Q: What is the starting design, and how does it sit on its target?
The target is Mediator of RNA polymerase II transcription subunit 21 from Fusarium, possibly just one domain of it: MSRVPRSVEDGQFDSQTGSPNESINTQAIMDQLERLTAPADVAVLYEALPESWRQDNIQRILARIAATTSDMEQFVQNPQTARLLAREGPPEQLQRDYAATKERANTLRIKIDMAKEDIKELTDMYIPGVDEDKLGDLIVQLKAQVQGLEAICNSF
The starting design is a 64-residue minibinder: MTLKELLERIEILLASLKADYKALDDSGDNSKETRDEMDLIEFRIDPISRHYKVLRRIYDEQNA

The predicted pose of the binder on its target:
Amino acid sequence: MSRVPRSVEDGQFDSQTGSPNESINTQAIMDQLERLTAPADVAVLYEALPESWRQDNIQRILARIAATTSDMEQFVQNPQTARLLAREGPPEQLQRDYAATKERANTLRIKIDMAKEDIKELTDMYIPGVDEDKLGDLIVQLKAQVQGLEAICNSF
Amino acid sequence: MTLKELLERIEILLASLKADYKALDDSGDNSKETRDEMDLIEFRIDPISRHYKVLRRIYDEQNA
């Protein structure tokens, strides 16, 4: 049923502009934010979001982390990276290749820092007993993976 | 209130928390009570900021 009335001047009432099924209880969220004093209160904030929104955010964060780890895998698998780590080749070639590789490592370090914040957000959103145990396991794995990739970037 | 209004109120809350922290830091009062208050403010800013980013993202997607 369309809420755009056939007569604009008689039946125009904006109550139909919001969907009750998609509404967040925004006042409850604001009240919780104003009262936040302990780590346990953080989980309550995420429990207050519509479940579809929380799941969409989880998937978006996982996709962002996957893109970063893919970029890092390509960097680590690059033969030039391996040769630089092993110091193989003529000194002037190593110096030129080092500068380019260091710049790439610096760019990836920024993405790694963002991935670390994303993992922190995943940890905050994770609700034991609601989310699957495999998501909790994945968060632990991603933390270890990102730490290892950071160490590689830091060697440059 | 609307999601937009919620976002605006969170921005105000964050600005207020940051201003309170700065005022305490600038006061030169190194008492335990002042440090504890600053620690609580700092603790609150982090999760409120992260939750704001989630809500902002949802809002932007609804209005894309």

A: Every structure and every effect on binding here comes from computer prediction, not measurement. The binder's first helix lays L6, R9, I10 and L13 against a mostly hydrophobic stretch of the target, T26 to L33. Its second helix runs from the target's L36–P39 loop, past V42, L45, Y46 and L49, to W53 and R60, and forms salt bridges with the target's K120 and D124 along the way.

Q: The first trial is F43E, in helix 2, where the phenylalanine rests on the target's L36, T37, A38 and P39. Is the variant predicted to bind worse than the starting design?

A: Yes, worse, and it has no reliable pose. Glutamate probably suits this largely nonpolar loop poorly, bringing a charge where a ring gave cover.

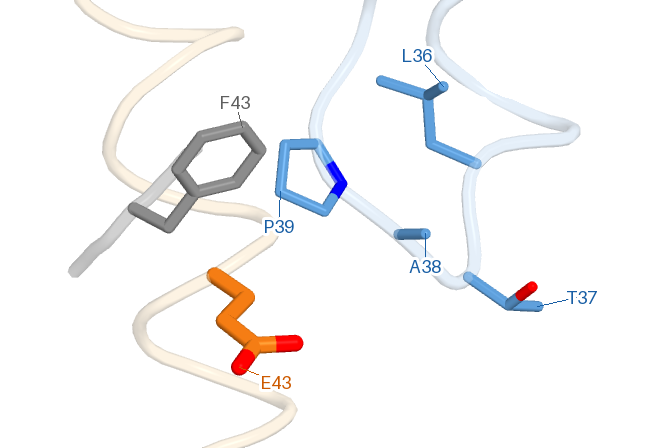
F43E beside the target's L36, T37, A38 and P39, with the old side chain gray, the new one orange and target residues blue. Throughout, dashed lines are the polar contacts of just the one model drawn; only those that persist from model to model count as bonds in the text.

Q: L13 in helix 1 lies against the target's M30 and L33. What verdict would you give L13V?

A: Strongly unfavourable: predicted binding falls a long way, and the pose becomes uncertain. Valine is still hydrophobic, but its shorter reach and poorer fit to a helix may both count against it.

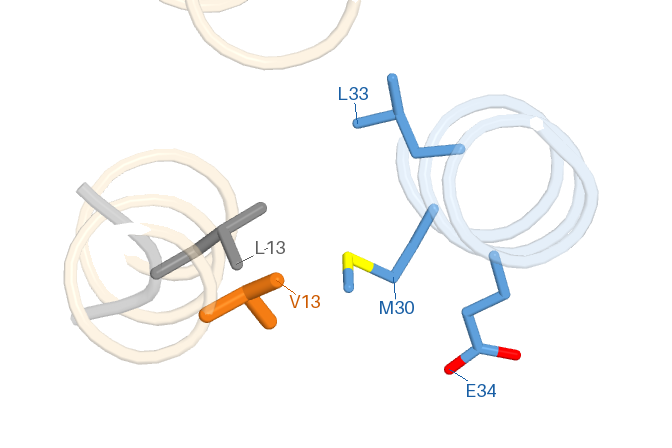
L13V with the target's M30, L33 and E34.

Q: L6, also in helix 1, contacts the target's T26, I29 and M30. Up, down or flat after L6H?

A: Far down in the prediction, with no dependable placement. A rigid, polar ring may not fit the space that leucine occupies.

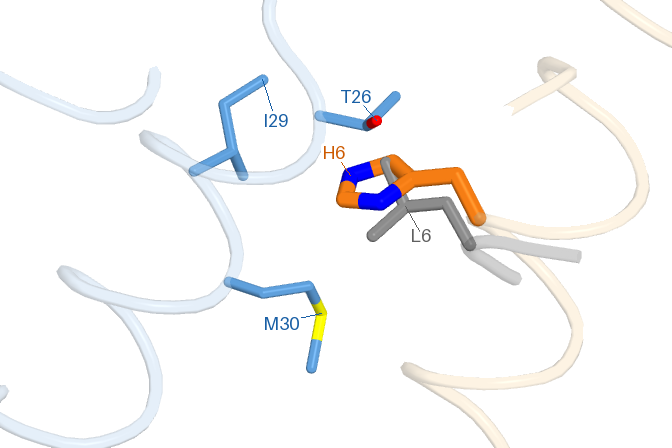
L6H with the target's T26, I29 and M30.

Q: R44 in helix 2 hydrogen-bonds to the target's backbone at L33, E34 and L36, and leans on L36. Would R44N change binding?

A: Essentially no change is expected. Asparagine keeps the bond to L36, and the pose shifts. The binder's L3, L17 and P47 gain contacts with the target's I24, L36 and A40, while its M1 and L13 lose some packing. These changes may offset one another. The starting design remains the current lead.

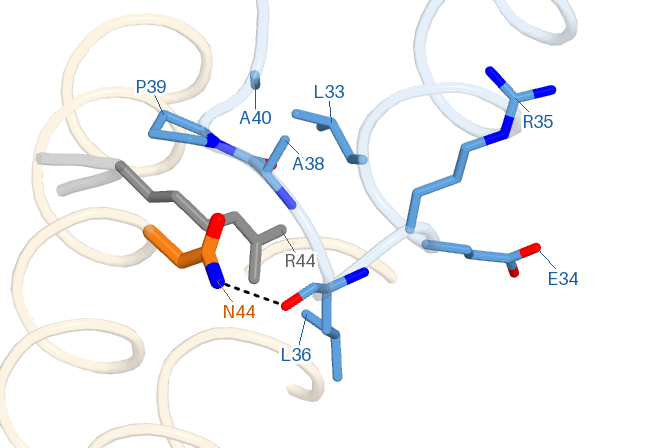
R44N with the target's stretch from L33 to A40.

Q: Next is L6F, replacing the leucine that meets the target's T26, I29 and M30. Is it worse than the current lead?

A: Yes, it is predicted to be far worse, and no trustworthy pose emerges. Since a nonpolar ring fares as badly as histidine, bulk or shape is a likelier problem than polarity.

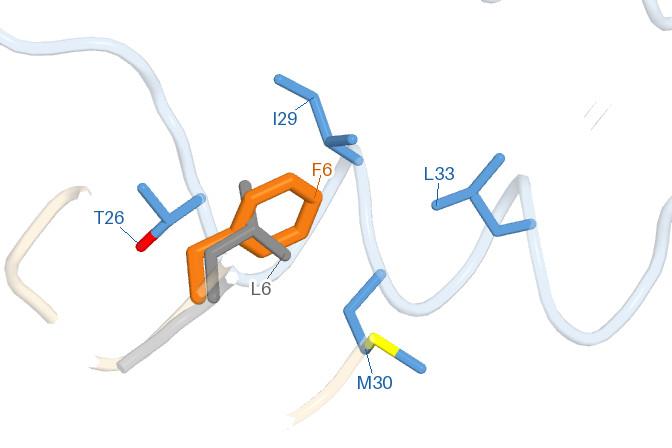
L6F, laid onto the earlier design's pose, with the target's T26, I29, M30 and L33.

Q: What is the verdict on L13K, at the leucine touching the target's M30 and L33?

A: Unfavourable: computed binding goes down, and the binder's position is unclear. Lysine has the length, but its charged tip is probably a poor partner for those hydrophobic side chains.

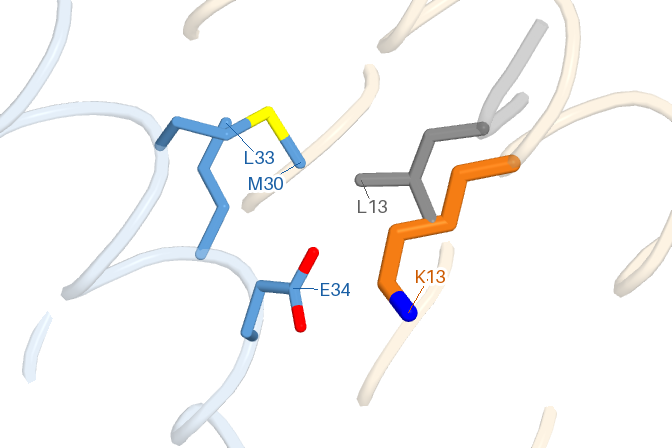
L13K with the target's M30, L33 and E34.

Q: L13Q puts an uncharged amide in place of that same leucine. Up, down or flat?

A: Down, by prediction, again without a reliable pose. Charge therefore cannot be the whole explanation. The site seems to prefer leucine's combination of shape and nonpolar surface.

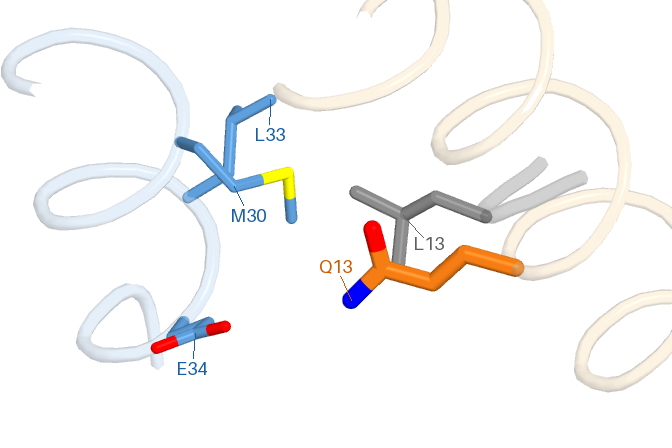
L13Q with the target's M30, L33 and E34.

Q: Would R44Q, replacing the arginine bonded to the target's backbone at L33, E34 and L36, make a difference?

A: Yes, binding is predicted to be much weaker, and the pose is left in doubt. Glutamine may be unable to reproduce arginine's bonds, but the contacts do not explain why the similar asparagine is tolerated.

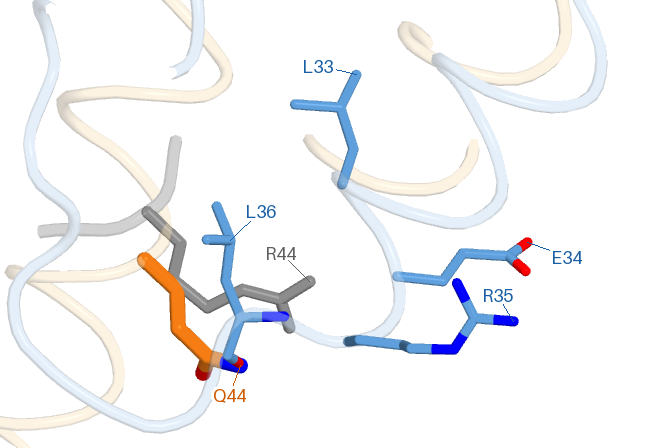
R44Q with the target's L33, E34, R35 and L36.

Q: R50 in helix 2 forms a salt bridge with the target's D124 and lies against K120, a like charge. Is R50L worse than the current lead?

A: No, the two are predicted to be about equivalent. Leucine turns to the target's V42 and the pose shifts. The binder's L3, P47 and H51 gain contacts, while its L13, L40 and F43 each give some up. Losing the salt bridge may be balanced by new packing and less repulsion. The edit is not kept.

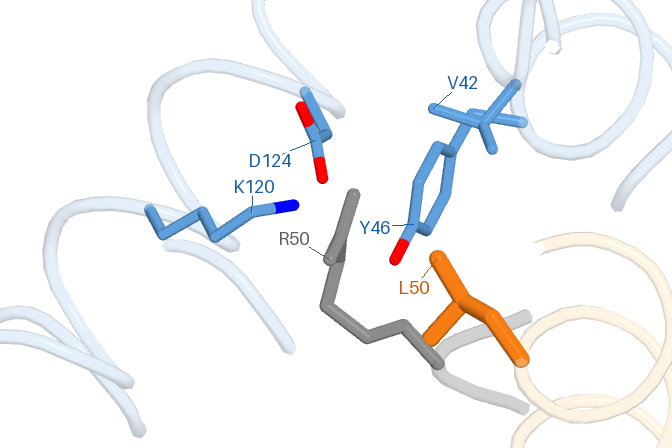
R50L with the target's V42, Y46, K120 and D124.

Q: V54 in helix 2 only grazes the target's Y46, L49, N57 and E121. What verdict does V54P get?

A: Very unfavourable: predicted binding drops sharply, with no settled pose. With so little contact to lose, the likely cause is the backbone. Proline lacks the amide hydrogen that a helix uses for its hydrogen bonds, and may kink this one.

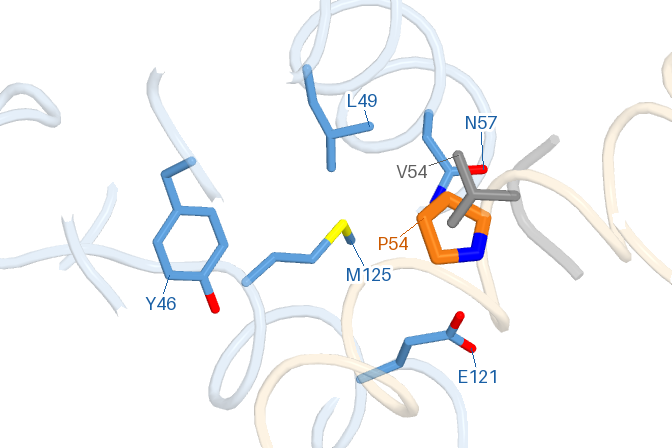
V54P with the target's Y46, L49, N57, E121 and M125.

Q: H51 in helix 2 sits against the target's L45, Y46 and L49. Up, down or flat after H51F?

A: Up, in the prediction. Phenylalanine keeps those contacts and also reaches the target's I29. The binder's V54 now meets the target's M125, although its L13, L40 and F43 lose some packing. A larger, fully nonpolar ring probably suits this hydrophobic patch better. The H51F design becomes the current lead.

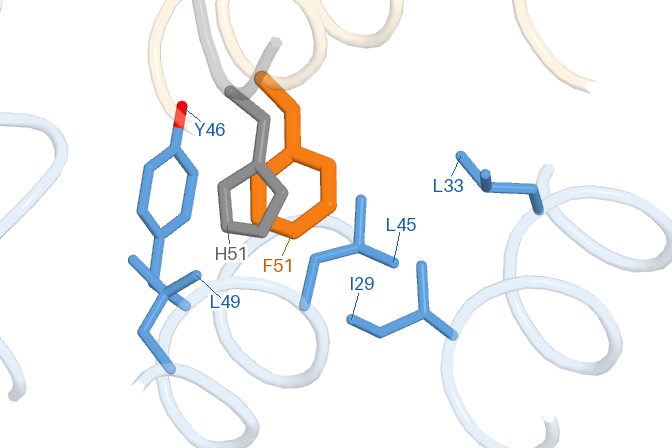
H51F with the target's I29, L33, L45, Y46 and L49.

Q: The binder's T34, in helix 2, makes no lasting contact with the target. Would T34N alter binding relative to the current lead?

A: Not appreciably, as modelled. Asparagine makes no lasting contact either, which probably explains the tolerance. Elsewhere, the binder's R50 and R57 move closer to the target's K120 and R60. The edit is not carried forward.

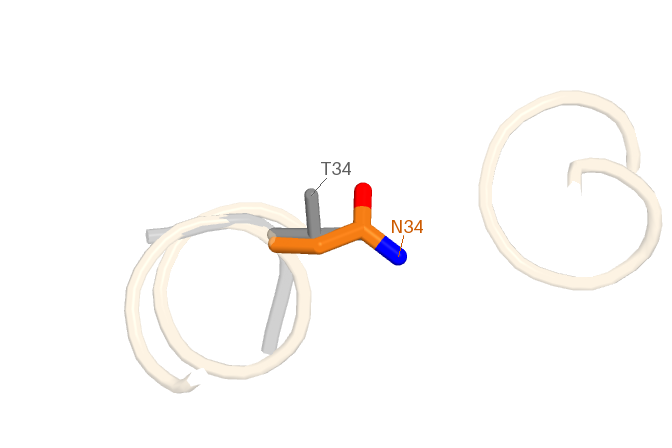
T34N, with the old binder laid onto the new pose and no target residue near enough to draw.

Q: In the current lead, L13 only brushes the target's M30 and L33. Is L13D worse?

A: Yes, it is predicted to be worse. Aspartate just skims the target's M30. The binder's M1 loses the target's Q27, while its Q62 gains W53. A short, charged side chain probably suits neither these nonpolar neighbours nor the helix, so leucine may contribute more than its light contact suggests.

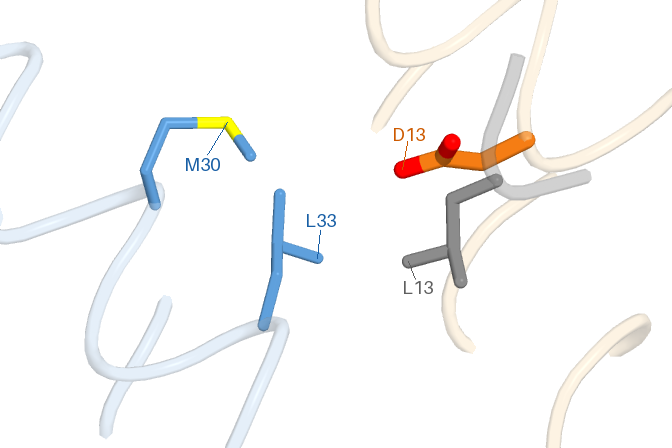
L13D with the target's M30 and L33.

Q: P47, within helix 2, rests on the target's V42. What is the verdict on P47S?

A: Strongly favourable: predicted binding goes well up. Serine itself makes only faint contact with the target's L36 and V42, but the binder's L40, R44 and R50 now press against T37, L36 and K120 respectively. Removing proline plausibly lets the helix relax and seat those neighbours better. The current lead now carries H51F and P47S.

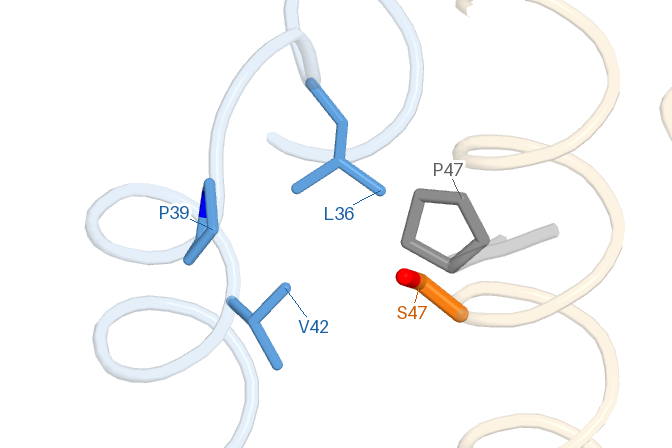
P47S with the target's L36, P39 and V42.

Q: L6 still contacts the target's T26, I29 and M30. Up, down or flat after L6G?

A: Flat, as computed. Glycine hardly reaches the target's T26 and M30. The binder's M1 loses its bond to T26 and its contact with Q27, and its R50 leaves K120, while its I10 gains M30. This position seems to tolerate empty space better than a ring, although the rings were tried in the starting design. Leucine stays.

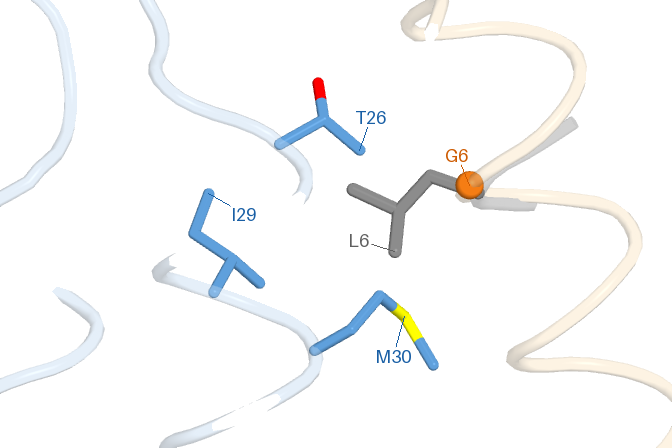
L6G with the target's T26, I29 and M30.

Q: I48 in helix 2 nestles against the target's L33 and L36. Would I48R bind any differently from the current lead?

A: Yes, more weakly, by prediction. The new arginine touches the target's L33 and bonds to its backbone, but no longer packs against L36. The binder's V54 gains the target's L49, while its R44 loses its hold on L33 and L36. The two arginines probably compete for the same stretch of backbone.

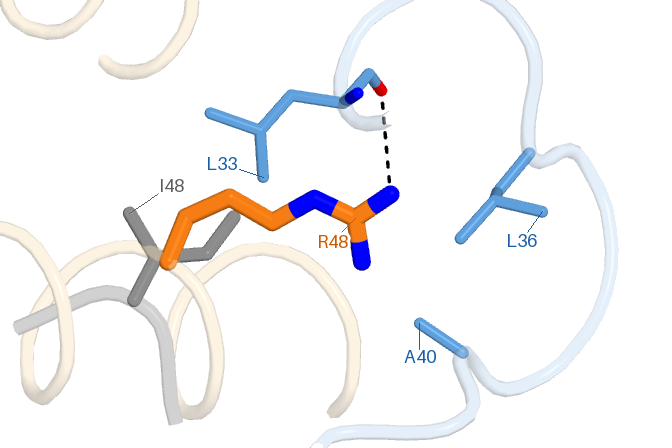
I48R with the target's L33, L36 and A40.

Q: I10 in helix 1 touches the target's L33. Is I10V worse than the current lead?

A: No, it is predicted to be about the same. The shorter valine only glances off the target's M30 and L33, suggesting that isoleucine's extra reach adds little. The edit is not kept.

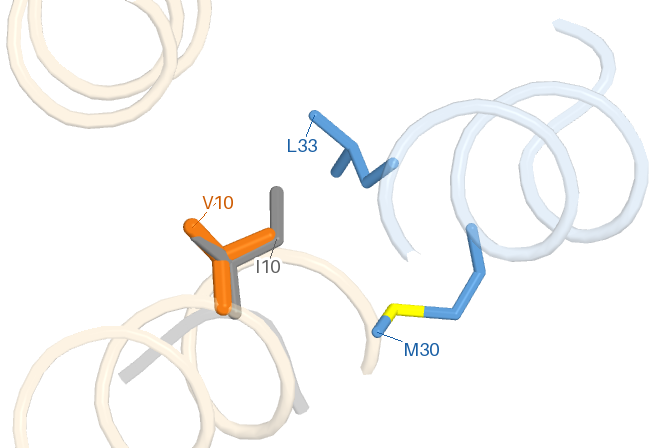
I10V with the target's M30 and L33.

Q: Which design is best overall?

A: The one carrying H51F and P47S. It has a confidently modelled interface and is predicted to bind far better than the start.
Its sequence is: MTLKELLERIEILLASLKADYKALDDSGDNSKETRDEMDLIEFRIDSISRFYKVLRRIYDEQNA

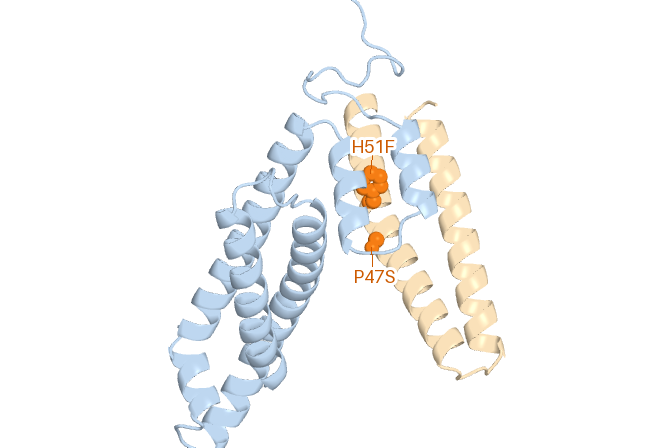
The whole final complex, with the target pale blue, the binder pale orange and the side chains that differ from the start as orange spheres.

Q: What does this target want from a binder?

A: The predictions favour nonpolar side chains on a regular second helix. The binder's F51 covers the target's I29, L45, Y46 and L49, its F43 lies on the T37–P39 loop, and its I48 meets L33 and L36. Serine is preferred to proline at binder position 47, and proline is best avoided at 54, where valine touches the target's W53, E121 and M125.

Among polar contacts, the binder's R44 bonds to the target's backbone, with asparagine tolerated there and glutamine disfavoured. Its R50, R57 and E61 pair with the target's D124, E121 and R60, although the R50 bridge appears replaceable and the others are untested.

On helix 1, the predictions favour leucine at 13 over every alternative tried, and allow smaller residues at 6 and 10. They argue against rings at 6, and against the charges tried at 13, 43 and 48, where the binder faces the target's hydrophobic surface.